The surface covered by this nanobody was made mostly of loops: a short one near the N-terminus of the target, a DUF3892 domain-containing protein from Nitrososphaerota, and a stretch near its C-terminus. All structures and effects on binding reported here came from computation, not experiment.

Target sequence: MTKWADFLISAVRYSPDRKHIEEMKQHEDNEGIPGNESVVNRQTVADGVKKGKTYMTVFSSGTNWRIGSRVRRFIVDGNYYLRVDKNKVDRDNLGTLPEF

Starting nanobody, numbered sequentially rather than by an antibody scheme: QVQLQESGGGLVQAGGSLRLSCAASGRTFSIYLMGWFRQAPGTEREFVAAIWTRSVSTYYADSVKGRFTISIDKAKNTVYLQMNSLKPEDTAVYYCAALGRGSTGGEYSYWGQGTQVTVSS

The two are predicted to dock like this:
């Protein structure tokens, strides 16, 4: 199996106002199989993306995993945001990832 | 599966107080975050305050910190918003919202119908 990304994101926790990610569940990509889960903060993932690391969302489907979308970093009015769509707005959003 | 019913809105003079209630019914044991949003005519809905139902941790928008207090009565599945030192700019329809297990997409899962708060000068 080929590697999907440097890291895989399986779940997200948003701030109660829903504007920013607080934490994410991250895995190493073991040739298309998510590795051990860790909880990482917004800054960690944003820094990784800025440095050229690839992050992809993944979805559990029973005993299998499906690849999702690439996590992208955008600048809006001097602030960064993390999104999986191409909308450059002042709000984080990782699509339909489950929340934890 | 979950229904939210707001109450306690009304007309109040600036500097006054109101207490909003949001009673949750249905499959409420799956709810882990409850909160309040508001919307004035011609504006987008904005976040006001939220409370985590188990830890009772609270979270407030900057515009209401120090004036509004969110609390919960777990036995009644009811969340309260105590609004003090009200200003005309607090005038809006206030919506209760809840986030349940299985939620996705960054949105709250359940919404009430809203209750009008009007603050006169």
């Amino acid at each position: 199996m080929t590697k999907w990304a440097d890291f895989l994101i399986s779940a997200v926790r948003y701030s109660p106002d829903r504007k920013h990610i607080e934490e994410m569940k991250q895995h190493e990509d073991n040739e298309g199989i998510p590795g051990n889960e860790s909880v990482v903060n917004r800054q960690t993932v944003a820094d990784g993306v800025k440095k050229g690391k690839t992050y992809m969302t993944v979805f559990s489907s029973g005993t299998n995993w499906r690849i999702g979308s690439r996590v992208r970093r955008f600048i809006v009015d001097g602030n960064y945001y993390l999104r999986v769509d191409k909308n450059k707005v002042d709000r984080d959003n990782l699509g339909t990832l489950p929340e934890f | 599966q979950v229904q939210l019913q707001e109450s306690g809105g009304g007309l109040v003079q600036a500097g006054g107080s109101l207490r909003l209630s949001c009673a949750a019914s249905g499959r409420t044991f799956s709810i882990y975050l409850m909160g309040w949003f508001r919307q004035a005519p011609g504006t987008e809905r904005e976040f006001v305050a939220a409370i985590w139902t188990r830890s009772v941790s609270t979270y407030y928008a900057d515009s209401v910190k120090g004036r509004f207090t969110i609390s919960i009565d777990k036995a009644k599945n009811t969340v309260y918003l105590q609004m003090n030192s009200l200003k005309p700019e607090d005038t809006a329809v206030y919506y209760c919202a809840a986030l349940g297990r299985g939620s996705t997409g960054g949105e709250y899962s359940y919404w009430g119908q809203g209750t009008q708060v009007t603050v006169s000068s």

In the starting model, binder residues L33, F47, W52 and Y59 gathered around target P16, while CDR3 reached target R18, N93, G95 and T96. Each mutant was made from the current lead, initially this design, and compared with it.

## Mutant 1: Y32->F/Y108->A

Binder Y32, in CDR1, grazed target E99. Binder Y108, in CDR3, hydrogen-bonded to the backbone of target P16 and rested against R18. Incorporating Y32->F/Y108->A was predicted to reduce affinity. No reliable pose emerged. Alanine can replace neither of Y108's interactions, a plausible cause, although the two mutations were not separated.

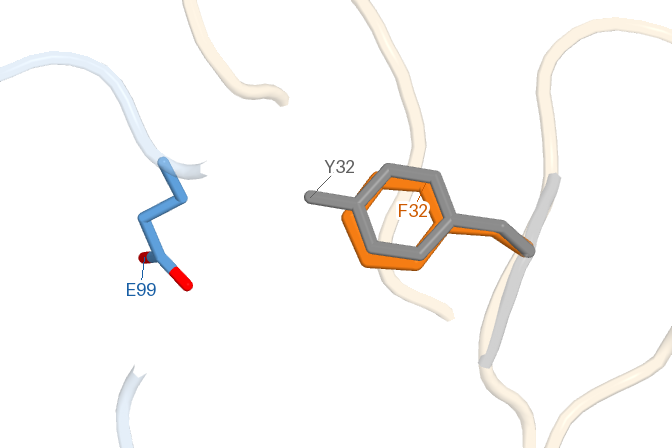
Y32->F overlaid on the earlier pose near target E99, with the old side chain gray, the new one orange and target residues blue. The close-ups each come from a single predicted structure, whose polar contacts are dashed; the text follows the consensus of the predictions, so the two can differ.

## Mutant 2: Y59->I/T104->S

Binder Y59, in CDR2, lay against target P16 and D17, and T104, in CDR3, against target T96. For the Y59->I/T104->S variant, predicted affinity fell sharply relative to the current lead. The complex could not be modelled with confidence. Losing a flat ring at 59, a methyl group at 104, or both may have weakened the packing.

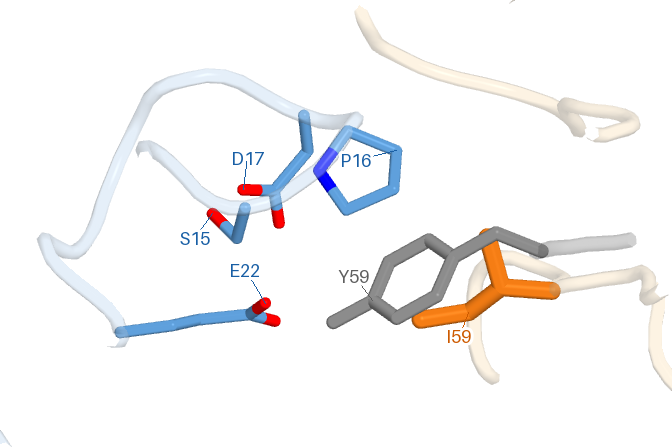
Y59->I with target S15, P16, D17 and E22.

## Mutant 3: S103->A/T104->R

In CDR3, binder S103 only brushed target L97, P98 and E99, while T104 packed against target T96. The S103->A/T104->R variant was predicted to gain affinity, and it became the current lead. A103 formed a backbone-to-backbone hydrogen bond with target E99. R104 hydrogen-bonded to the backbone of target T96 and lay against P98. The pair probably seated CDR3 better along the target's C-terminal stretch, but neither mutation could be credited alone.

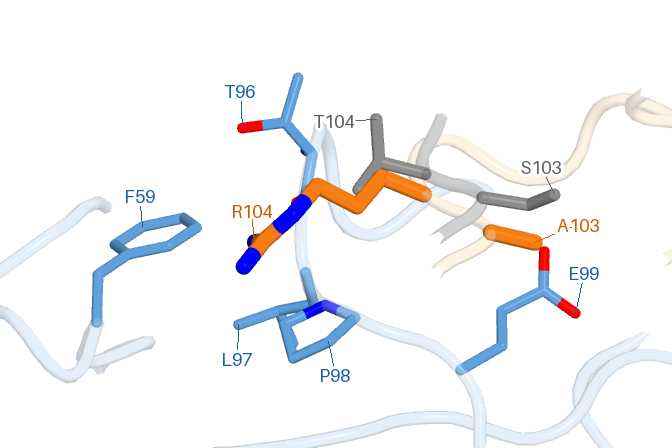
S103->A/T104->R with target F59 and T96 to E99.

## Mutant 4: L33->A/R104->T

Binder L33, in CDR1, packed against target P16, and R104 held its new contacts with target T96 and P98. With L33->A/R104->T, the computed affinity of the binder fell steeply. There was no trustworthy pose. Shorter side chains at both ends of the interface could have cost contact at either.

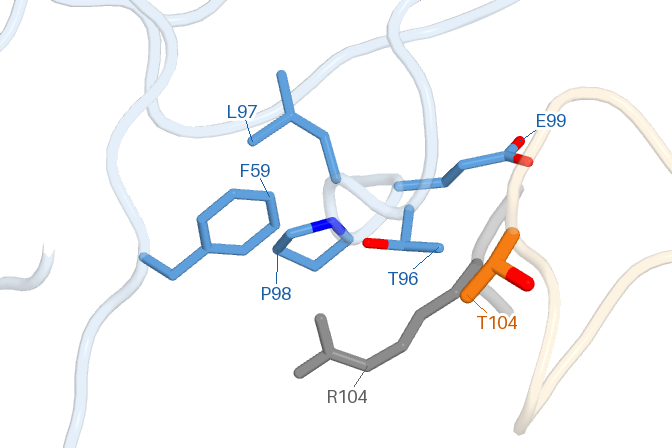
R104->T with target F59 and T96 to E99.

## Mutant 5: G105->Y

In the current lead, CDR3 residue G105 lightly touched target N93, G95, T96 and L97. The prediction was that G105->Y strongly disfavored complex formation. The model found no convincing placement for the binder. Glycine lets a backbone approach closely and bend in unusual ways, so tyrosine probably crowded the site or distorted the loop.

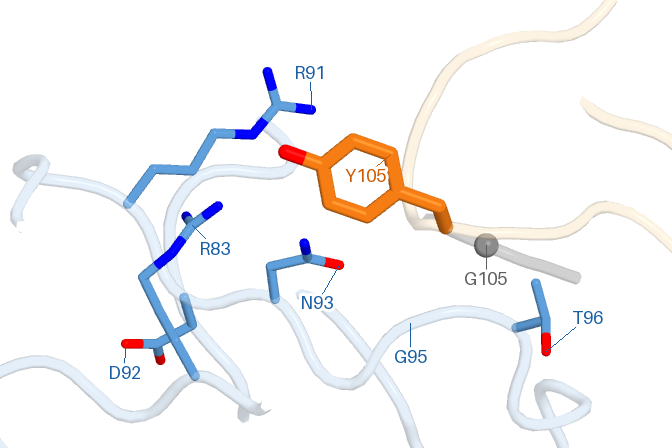
G105->Y with target R83, R91, D92, N93, G95 and T96.

## Mutant 6: Y108->L

Binder Y108 packed against target P16 and R18 and hydrogen-bonded to the P16 backbone. Incorporating Y108->L was predicted to reduce affinity greatly. No dependable pose remained. Leucine is hydrophobic but has neither the flat ring nor the hydroxyl, so this position seemed to need more than nonpolar bulk, consistent with mutant 1.

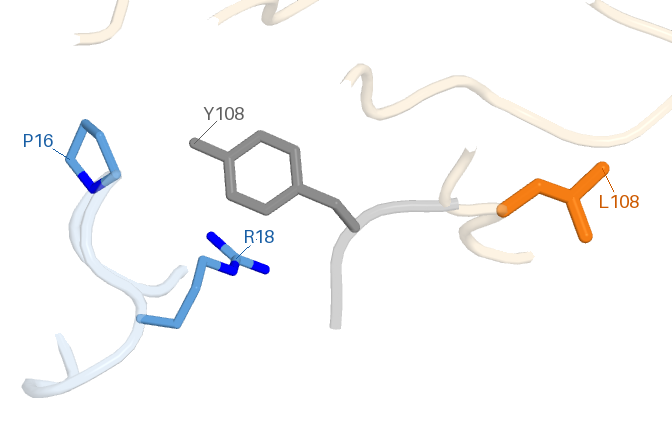
Y108->L overlaid on the earlier pose beside target P16 and R18.

## Mutant 7: W52->Y

Binder W52, in CDR2, packed against target P16. For the W52->Y variant, predicted affinity rose, making it the current lead. Y52 kept the contact with P16, and a salt bridge appeared elsewhere, between binder E107 and target R91. Aromatic faces pair well with proline rings, and the smaller aromatic may have preserved that pairing while letting the binder settle differently.

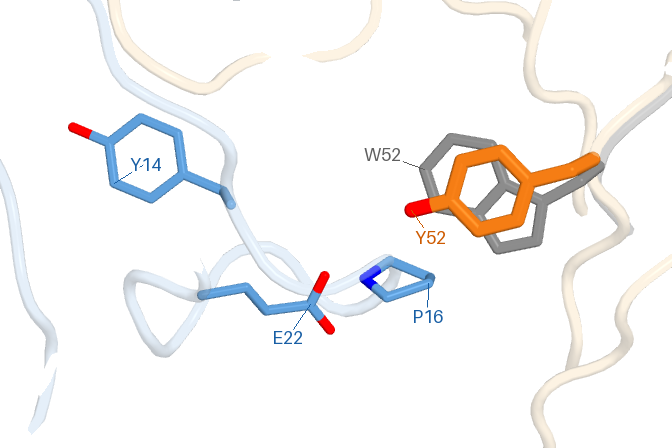
W52->Y with target Y14, P16 and E22.

## Mutant 8: L33->R/G106->H

Binder L33 sat against target P16, and the backbone of CDR3 residue G106 hydrogen-bonded to target R18. The L33->R/G106->H variant was predicted to lose much of its affinity. Its pose was unresolved. A charge in the nonpolar cluster around the proline, or a side chain where the loop had none, could each explain this.

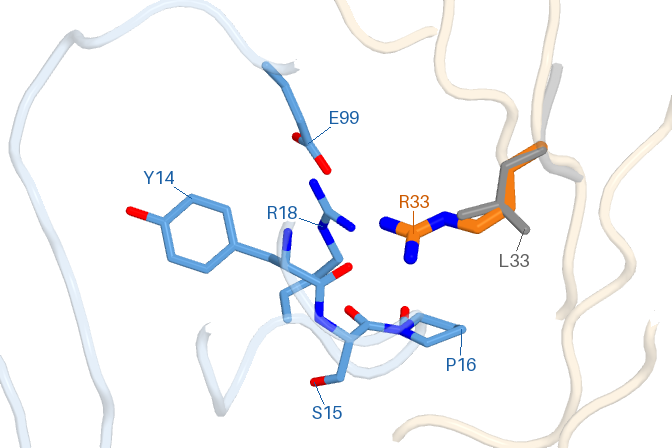
L33->R overlaid on the earlier pose with target Y14, S15, P16, R18 and E99.

## Mutant 9: L33->P/Y52->M

Binder L33 and Y52 both packed against target P16. With L33->P/Y52->M, modelled affinity dropped heavily. No confident complex was obtained. Proline can distort a strand and methionine lacks an aromatic face, so either may have spoiled the cradle around P16.

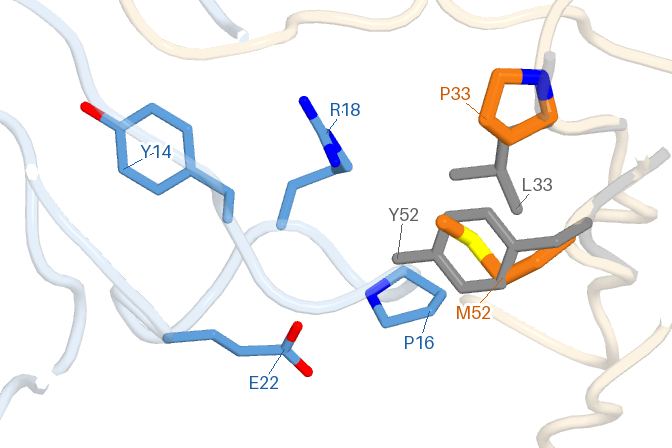
L33->P/Y52->M overlaid on the earlier pose with target Y14, P16, R18 and E22.

## Mutant 10: G100->A

Binder G100, in CDR3, had no consistent contact with the target. G100->A likely left complex formation about the same, according to the prediction, and was not carried forward. A100 made no lasting contact either, suggesting that the added methyl was tolerated but had nothing to engage.

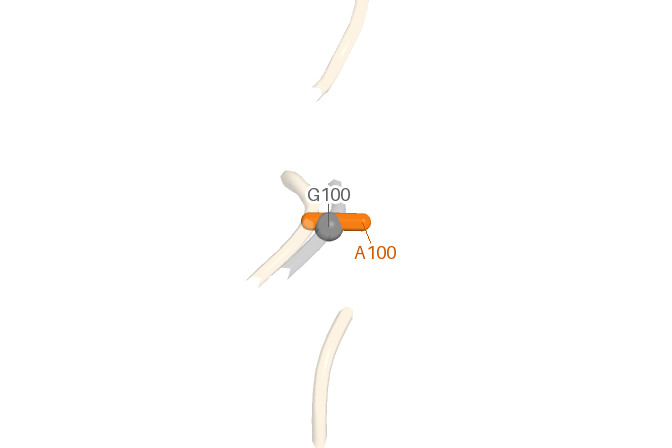
G100->A, with no target residue close enough to be drawn.

## Mutant 11: R104->T

Binder R104 hydrogen-bonded to the backbone of target T96 and leaned on P98. Incorporating R104->T was predicted to leave affinity essentially unaltered, and the current lead kept its arginine. T104 packed against target T96 and L97, which may have offset the lost contacts. With A103 and Y52 present, arginine thus appeared dispensable.

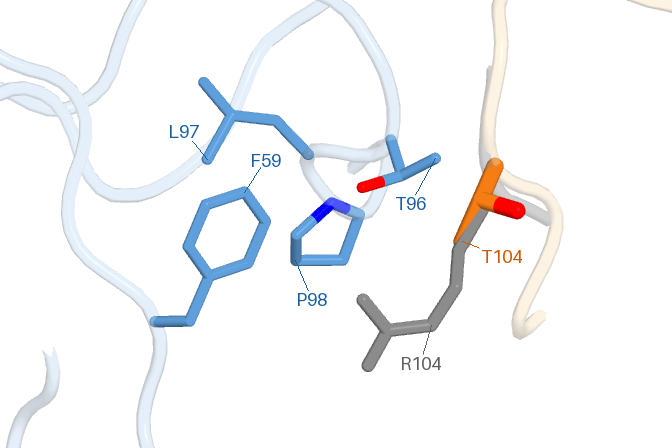
R104->T with target F59, T96, L97 and P98.

## Mutant 12: L33->A/R104->T

The mutations of mutant 4 were repeated, now with Y52 present. Binder L33 still touched target P16, and R104 touched T96 and P98. For the L33->A/R104->T variant, predicted affinity fell far below that of the current lead. Again no credible pose emerged. Since R104->T alone was roughly neutral on this background, the loss pointed to L33->A, probably because alanine was too short to support the proline.

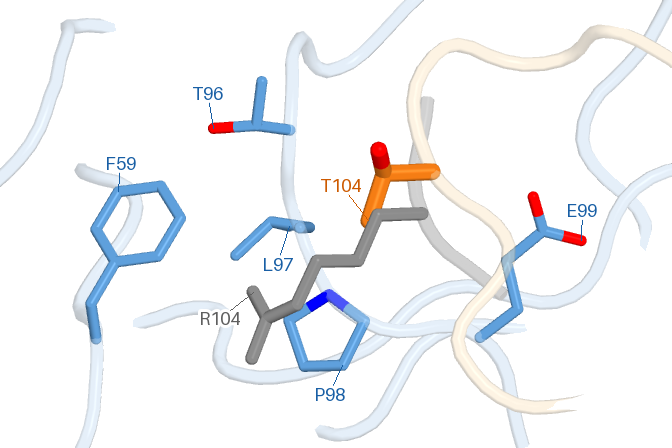
R104->T with target F59 and T96 to E99.

## Mutant 13: Y32->K/A103->W

Binder Y32 skimmed target E99, and A103 shared a backbone hydrogen bond with that residue. The Y32->K/A103->W variant was predicted to lose a great deal of affinity. K32 gained a hydrogen bond to the backbone of target F100, but W103 only grazed target L97, P98 and E99, losing the backbone bond. The contact of binder Y52 with target P16 and the salt bridge from binder E107 to target R91 also disappeared. Tryptophan's bulk may have shifted the binder, though lysine could have contributed.

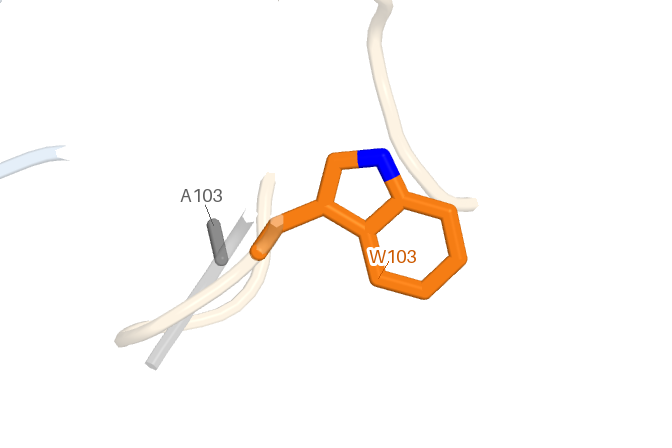
A103->W, with no target residue close enough to be drawn.

## Mutant 14: Y32->S/S109->N

Binder Y32 had only its faint contact with target E99, and S109, in CDR3, had no stable target contact. With Y32->S/S109->N, predicted affinity rose, and this mutant became the current lead. Neither new residue touched the target consistently. However, binder L99 now packed against target E99, and binder G105 formed a backbone-to-backbone hydrogen bond with target L97, while the E107 salt bridge to target R91 was lost. The benefit was probably indirect, through a repositioned CDR3, and could not be assigned to one mutation.

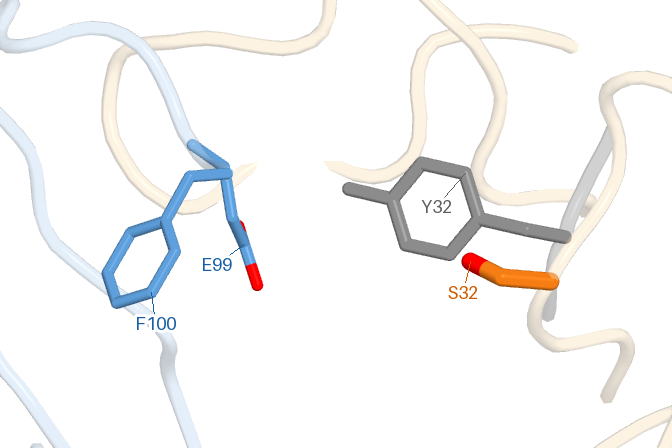
Y32->S with target E99 and F100.

## Mutant 15: A50->W/Y52->V

In CDR2, binder A50 just reached target P16, and Y52 packed against it. In the prediction, A50->W/Y52->V strongly disfavored complex formation. The binder had no well-defined pose. Tryptophan may have overfilled the space beside the proline, valine may have left a gap, or both.

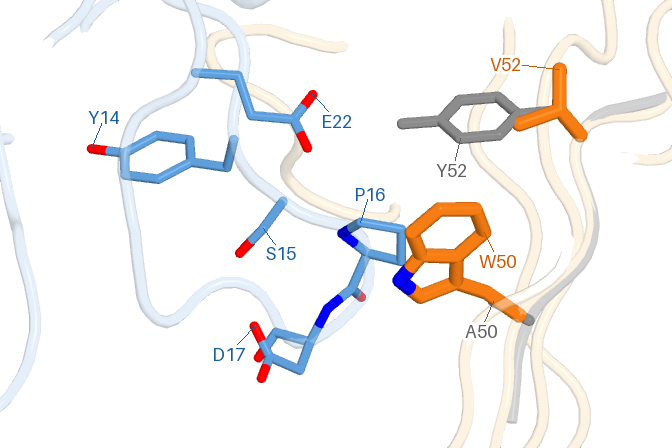
A50->W/Y52->V overlaid on the earlier pose with target Y14 to D17 and E22.

## Mutant 16: Y52->I

Binder Y52 rested against target P16. Incorporating Y52->I was predicted to reduce affinity severely. I52 made no sustained contact with the target. A branched aliphatic side chain apparently could not replace an aromatic face here, which also fitted the methionine and valine mutants.

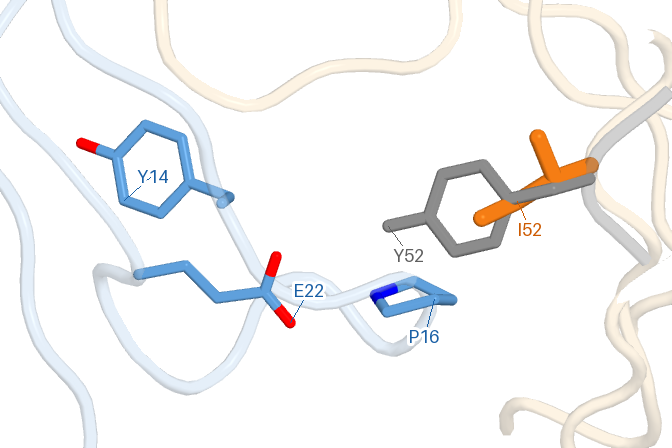
Y52->I with target Y14, P16 and E22.

## Final design

The best design overall was mutant 14, carrying Y32->S/W52->Y/S103->A/T104->R/S109->N. Its predicted binding was far better than that of the start, although the modelled interface was only moderately confident.

Final sequence: QVQLQESGGGLVQAGGSLRLSCAASGRTFSISLMGWFRQAPGTEREFVAAIYTRSVSTYYADSVKGRFTISIDKAKNTVYLQMNSLKPEDTAVYYCAALGRGARGGEYNYWGQGTQVTVSS

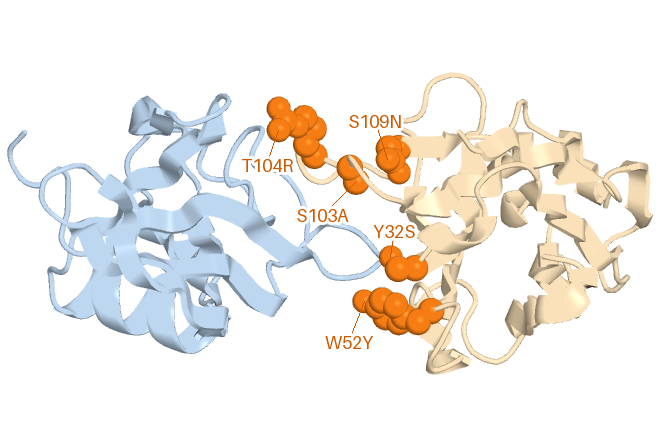
The final complex, with the target pale blue, the binder pale orange and side chains that differ from the start as orange spheres.

## What the predictions favored

The predictions favored a hydrophobic, largely aromatic cradle around target P16, built from binder L33, F47, Y52, Y59 and Y108. Position 52 did best with tyrosine, tolerated tryptophan and fared badly with isoleucine. Position 108 favored tyrosine, which offered both packing against target R18 and a hydrogen bond to the P16 backbone. Every mutant that replaced L33 did much worse, though each carried a second mutation. Evidence for Y59 was less clear, and framework residue F47 was never varied.

They also favored small CDR3 residues that allowed backbone hydrogen bonds: binder A103 to target E99, G105 to target L97 and G106 to target R18. Binder L99 added packing against target E99, position 104 accepted arginine or threonine, and the salt bridge to target R91 was not required. The changes to avoid were aliphatic replacements at 52 or 108, a shortened side chain at 33 and bulk at 105, and, less certainly, large residues at 50, 103 or 106.